Mutating a minibinder against a nucleotide pyrophosphohydrolase

The target is a nucleotide pyrophosphohydrolase from Bacillota.

Target sequence: MMQAIYDMIQAFRLKKGWDQSDDPNVLAKSISVEAAELLECFLEDEYKLEDVKGELADVLMVALTLAMDLNLDVKELIETKLLEVDRKYADK

Starting binder: QYPRRPRHPPQMGGLTQAELIDRMSGASLRYNDGVAFLQRKIDEAERELAATGSEEVARRLASLRFWHRELSAFAAGFKALLDAAIAEHAQ

All structures and effects on binding described here come from computer predictions of the complex, and none has been measured.

What happens with lysine in place of Arg7 and phenylalanine in place of Met12, both in the binder's opening loop?

Prediction: Binding is about unchanged, so the starting design remains the template on which mutations are made. Lys7 keeps arginine's salt bridge to the target's Glu55 but loses Glu37 and Glu40. Like methionine, the new phenylalanine nestles against the target's Phe12, Arg13, Trp18 and Met61, trading Thr65 for Val62. Both mutations preserve the side chain's general character, which may explain the tolerance.

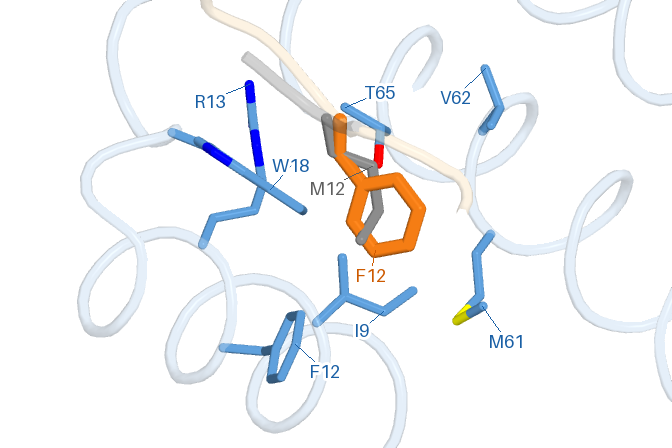
Phenylalanine in place of Met12 near the target's Phe12, Arg13, Trp18 and Met61, with the old side chain gray, the new one orange and target residues blue. In every panel, a dashed line is a polar contact in that particular model; the text counts only contacts that most of the models share.

How does the binder fare with glycine in place of Arg7 and, in its first helix, glutamine in place of Arg23?

Prediction: It is a poorer predicted binder, and the model cannot place it reliably. In the template, Arg7 pairs with the target's Glu40 and Glu55, while Arg23 rests against the target's Val33. Removing two positive charges could weaken attraction to this acidic surface, though either mutation might be responsible.

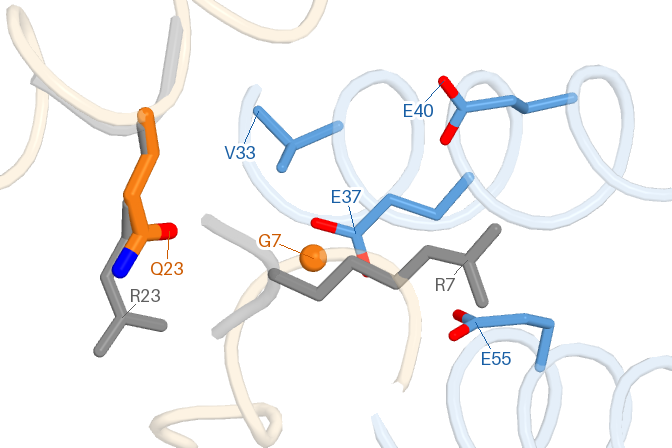
Glycine in place of Arg7 and glutamine in place of Arg23, with the target's Val33, Glu37, Glu40 and Glu55.

What about valine in place of Leu81 and aspartate in place of Ala85, in the second helix?

Prediction: The pair brings a large predicted gain and becomes the template. Neither original residue has a consistent contact with the target. Now Asp85 forms a salt bridge with the target's Lys29, and Val81 grazes that same lysine. The new charge pair is the likelier explanation, although the two mutations are not tested separately.

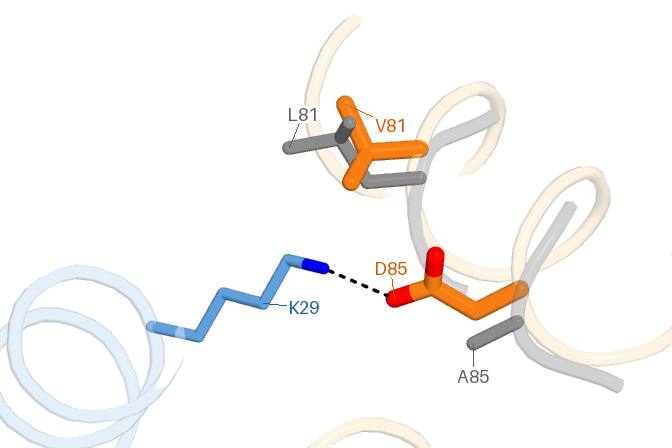
Aspartate in place of Ala85 and valine in place of Leu81, with the target's Lys29.

What is the effect of glutamine in place of Arg40 in the first helix and leucine in place of Phe78 in the second?

Prediction: The design is less likely to bind, by the model. The binder's Phe78 lies against the target's Ser32, which the smaller leucine hardly reaches. Gln40 also gives up arginine's faint contact with the target's Leu43. Thinner packing at either site could account for the loss.

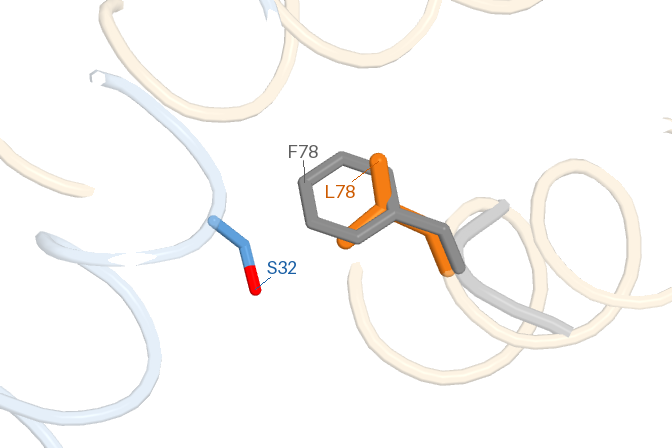
Leucine in place of Phe78, with the target's Ser32.

How do glutamate in place of Asp33 and valine in place of Leu71, one in each helix, affect the complex?

Prediction: They are predicted to destabilize it. The binder's Asp33 sits near the like-charged Glu40 of the target, and glutamate leaves that repulsion in place. Meanwhile, Val71 falls short of the target's Leu39, which leucine touches, so lost hydrophobic contact is a plausible cause.

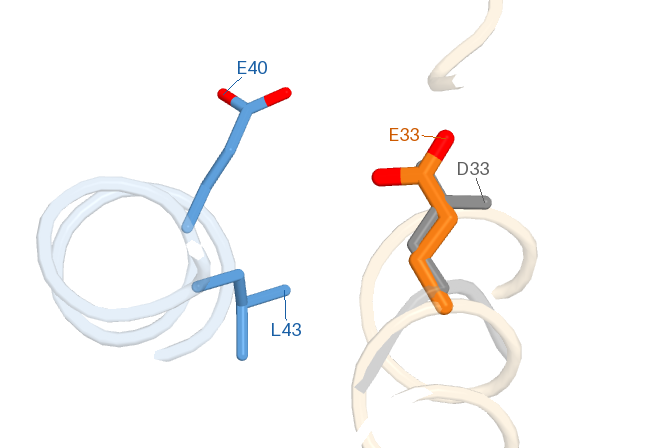
Glutamate in place of Asp33, with the target's Glu40 and Leu43.

What does leucine in place of Ala27 do to the first helix's fit?

Prediction: The result is a large predicted loss, with no dependable binding arrangement. In the template, Ala27 sits directly against the target's Val33. A methyl group fits there, and leucine probably needs more room than the two facing helices allow.

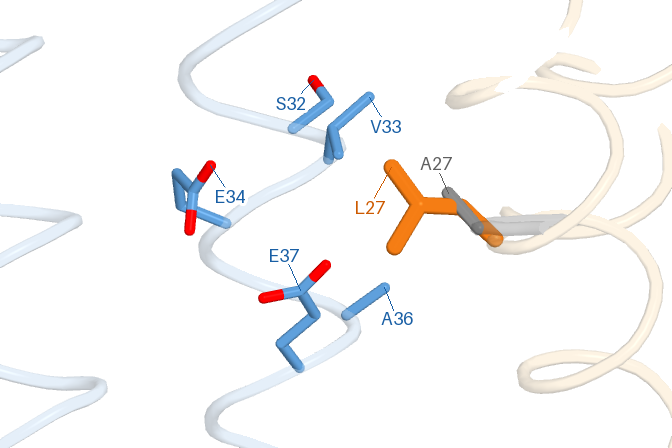
Leucine in place of Ala27, laid onto the template's pose, with the target's Ser32, Val33, Glu34, Ala36 and Glu37.

How does histidine in place of Arg4, in the opening loop, compare?

Prediction: There is essentially no predicted change, and the template stays. Arginine's salt bridge to the target's Glu44 disappears, and histidine finds no lasting partner. Elsewhere, the binder's Pro10 picks up the target's Val62. In this template, the Glu44 pairing seems dispensable.

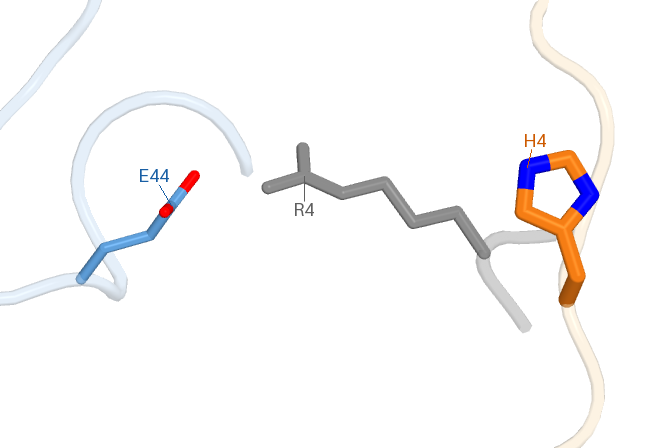
Histidine in place of Arg4, with the target's Glu44.

What comes of valine in place of Pro10 in the loop and tyrosine in place of Phe37 in the first helix?

Prediction: This is a better predicted binder, and both mutations are carried forward. Pro10 touches the target's Asp58, whereas Val10 reaches Glu34 as well. Tyr37 keeps phenylalanine's contact with the target's Leu43, and the binder's Arg7 settles against the target's Glu55. A closer-fitting loop may explain the gain, but tyrosine could also contribute.

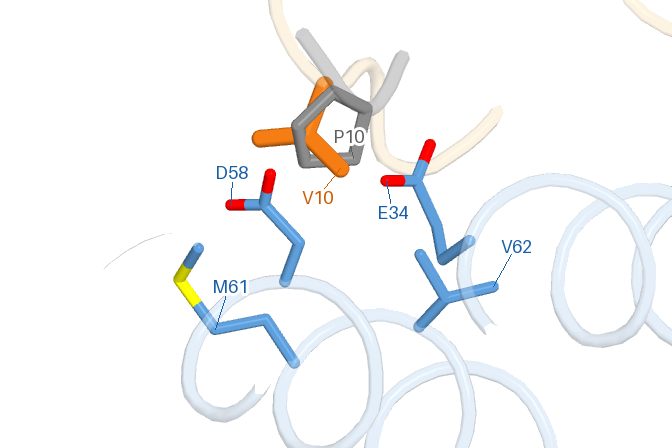
Valine in place of Pro10, with the target's Glu34, Asp58, Met61 and Val62.

What if the loop carries phenylalanine in place of Tyr2 and lysine in place of Met12?

Prediction: The model finds binding less likely. Position 2 still touches the target's Leu43. Lys12 gains a salt bridge to the target's Asp58 and touches Trp18 and Val62, but abandons Phe12, Arg13, Met61 and Thr65, including the backbone hydrogen bond to Arg13. The binder's Val10 also loses the target's Glu34. A charge pair seems poor compensation for leaving this largely hydrophobic pocket.

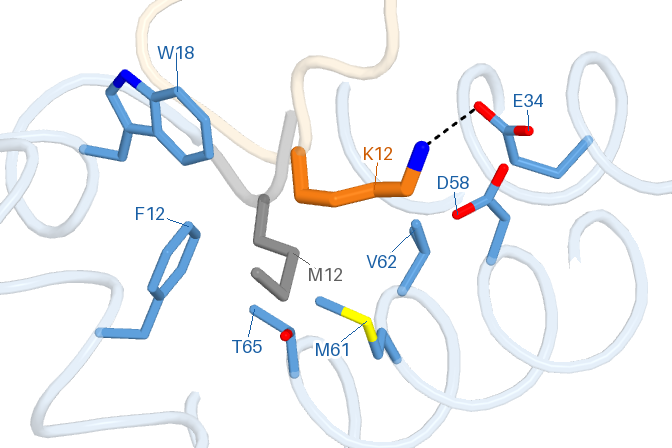
Lysine in place of Met12, with the target's Phe12, Trp18, Asp58, Met61, Val62 and Thr65.

Does glutamate in place of Ser63, in the second helix, make a difference?

Prediction: Predicted binding stays about level, and the mutation is not kept. Neither side chain engages the target, so the added charge is probably too distant to matter.

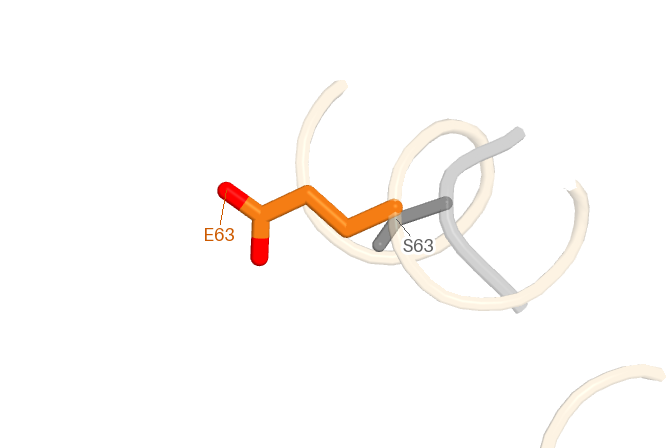
Glutamate in place of Ser63, with no target residue close enough to draw.

What follows from valine in place of Pro3, near the binder's N-terminus?

Prediction: It is predicted to stabilize the complex and joins the template. Proline has no consistent target contact, and valine only brushes the target's Glu40. The neighbors change more: the binder's Tyr2 now hydrogen-bonds to Glu40, and Arg4 lies against it in a salt bridge, while Arg7 loses some packing with the target's Glu55. Removing proline's backbone constraint may let the loop settle around Glu40.

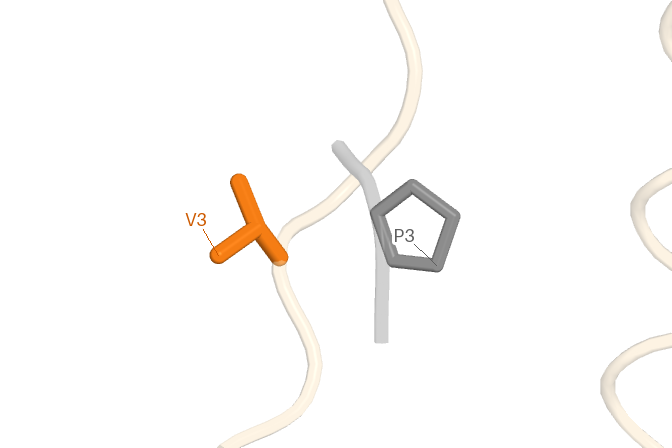
Valine in place of Pro3, with the old binder laid onto the new pose and no target residue close enough to draw.

How does the design respond to leucine in place of Arg30 in the first helix and leucine in place of Asp85 in the second?

Prediction: It becomes a much poorer predicted binder. Leu30 still lies against the target's Ala36, Glu37 and Glu40 but cannot form arginine's salt bridge to Glu40. Leu85 loses the bridge to the target's Lys29. The binder's Arg7 takes up Glu40 and its Asp33 no longer sits close to that charge, yet these shifts apparently cannot offset two lost charge pairs.

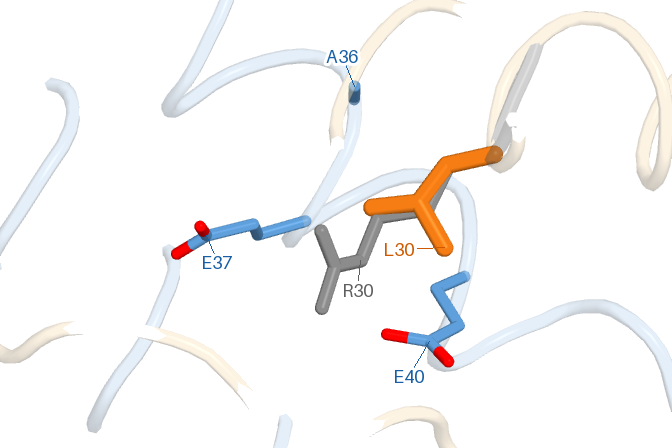
Leucine in place of Arg30, with the target's Ala36, Glu37 and Glu40.

What about histidine in place of Gly34 and isoleucine in place of Val35, side by side in the first helix?

Prediction: Together they give a predicted loss. Glycine only skims the target's Leu43, while histidine presses against Leu39, Phe42 and Leu43. Position 35 stays out of contact. The added contacts do not explain the result, though a polar ring may be poorly suited to this hydrophobic patch.

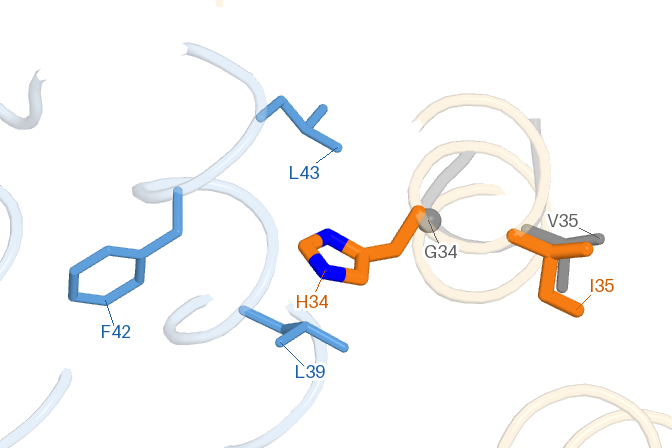
Histidine in place of Gly34 and isoleucine in place of Val35, with the target's Leu39, Phe42 and Leu43.

What happens with lysine in place of Arg4 in the loop and phenylalanine in place of Leu20 in the first helix?

Prediction: The design is far less likely to bind, by the model. In this template, Arg4 forms salt bridges with the target's Glu40, Asp51 and Glu55, and lysine keeps only the one to Asp51. Phe20 retains leucine's contacts with the target's Val26 and Lys29, but the binder's Gly14 loses its backbone hydrogen bond to the target's Asp22, and Arg23 leaves the target's Val33. Arginine's broad charged group may span the acids better, and the bulkier ring may disturb its surroundings.

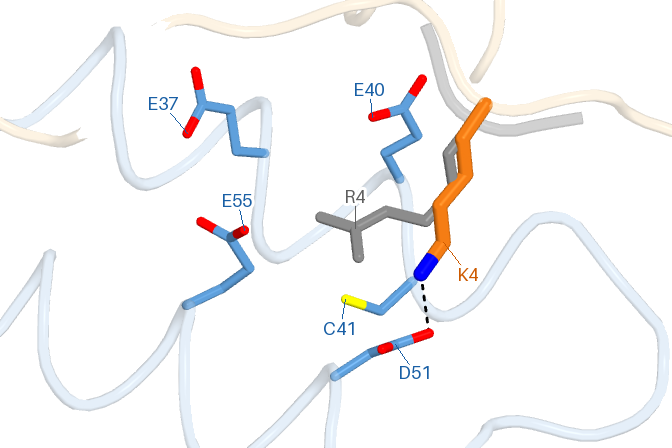
Lysine in place of Arg4, with the target's Glu37, Glu40, Asp51 and Glu55.

How do phenylalanine in place of Arg30 and glutamine in place of Asp33 work out in the first helix?

Prediction: They are predicted to destabilize the complex severely. Like leucine, Phe30 preserves the packing but forfeits the salt bridge to the target's Glu40. Gln33 removes the like-charge pairing with Glu40, and the binder's Arg7 bridges to that acid. However, Arg4 loses its bridge to the target's Glu55, and Arg5 its backbone hydrogen bond to Glu40. Both trials replacing Arg30 suggest that its charge matters, though neither isolates it.

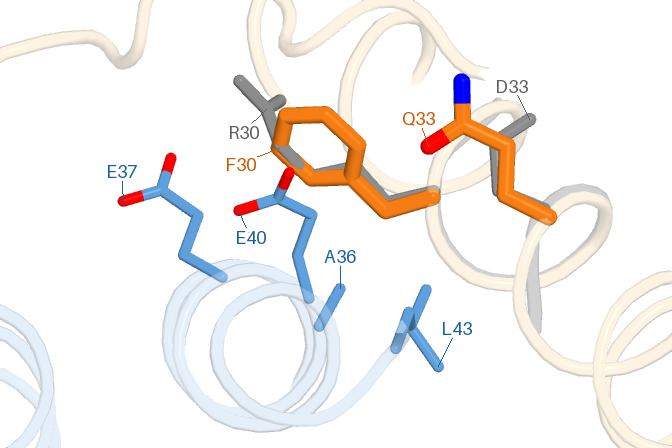
Phenylalanine in place of Arg30 and glutamine in place of Asp33, with the target's Ala36, Glu37, Glu40 and Leu43.

What is the effect of tyrosine in place of Gln11, in the loop?

Prediction: This mutation makes a poorer predicted binder. Both side chains rest against the target's Trp18, so the contacts offer no clear reason. An aromatic neighbor does not automatically improve on glutamine beside a tryptophan.

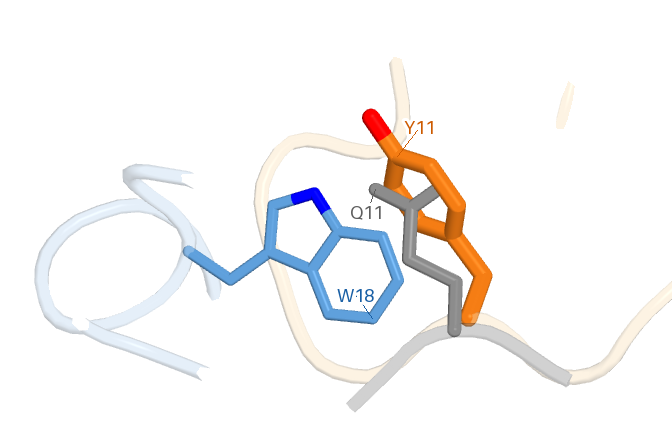
Tyrosine in place of Gln11, with the target's Trp18.

How does the loop fare with histidine in place of Arg4 and tyrosine in place of His8?

Prediction: The outcome is a predicted loss. His4 touches the target's Glu40 but makes none of arginine's salt bridges, while position 8 remains in only glancing contact with the target's Glu37. Histidine was tolerated earlier, when Arg4 paired with Glu44. Arginine now ties into an acidic cluster and probably matters more, although Tyr8 may share the blame.

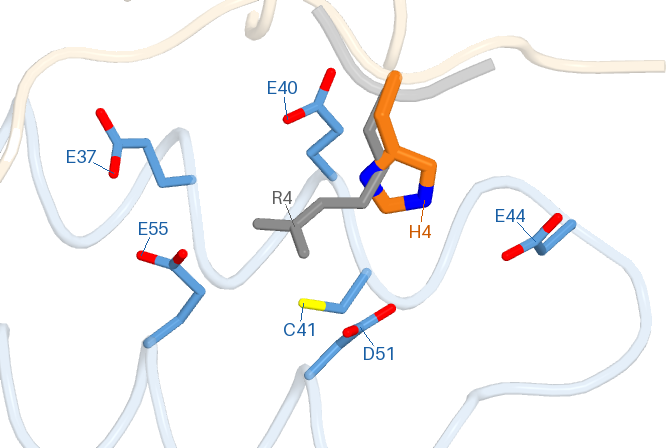
Histidine in place of Arg4, with the target's Glu40, Glu44, Asp51 and Glu55.

What comes of valine in place of Gln11 in the loop and glutamine in place of Asp85 in the second helix?

Prediction: Binding becomes less likely in the model. Val11 still contacts the target's Trp18, and Gln85 reduces the salt bridge with the target's Lys29 to a hydrogen bond. That fits a preference for negative charge at 85, but tyrosine at 11 was unfavorable alone, so valine could be costly too.

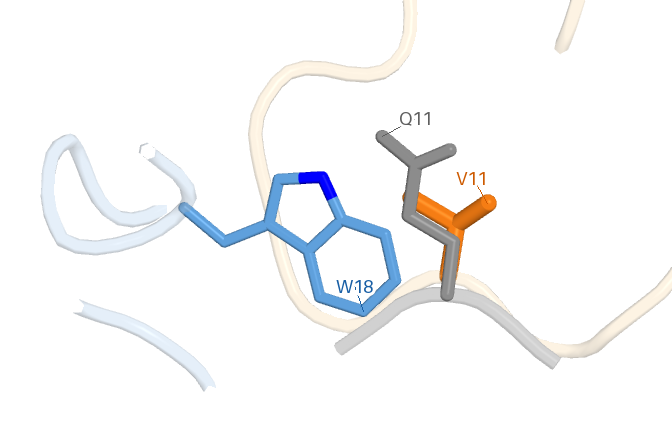
Valine in place of Gln11, with the target's Trp18.

The best design carries valine in place of Pro3, Pro10 and Leu81, tyrosine in place of Phe37, and aspartate in place of Ala85. It is a far better predicted binder than the start, with a confidently modelled interface.

Final binder: QYVRRPRHPVQMGGLTQAELIDRMSGASLRYNDGVAYLQRKIDEAERELAATGSEEVARRLASLRFWHRELSAFAAGFKAVLDADIAEHAQ

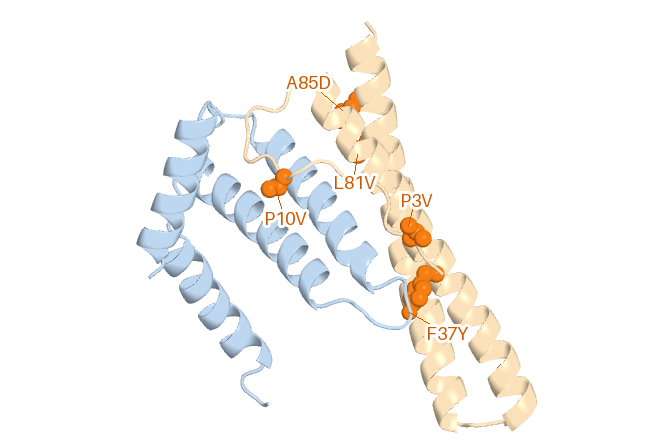
The final complex, with the target pale blue, the binder pale orange and side chains that differ from the start as orange spheres.

The predictions favor a binder that matches this target's charges: arginines at 4 and 30 and a positive residue at 7 for the acidic patch around the target's Glu40, Asp51 and Glu55, and aspartate at 85 for its Lys29. They also favor valine over proline at 3, apparently helping Tyr2 and Arg4 reach the target's Glu40, and valine at 10 together with tyrosine at 37.

For packing, the model prefers a large nonpolar residue at 12 beside the target's Trp18 and Met61, glutamine at 11, and a small alanine at 27 against the target's Val33. The binder's Leu20, Leu71 and Phe78 appear worth keeping for the target's Val26, Leu39 and Ser32 respectively, while Tyr31 hydrogen-bonds to the target's backbone, although it is never varied.

The predictions argue most directly against bulk at 27 and tyrosine at 11. On the weaker evidence of paired mutations, they also disfavor lysine at 12, histidine at 34, shorter side chains at 71 and 78, and giving up the salt bridges at 4, 30 and 85.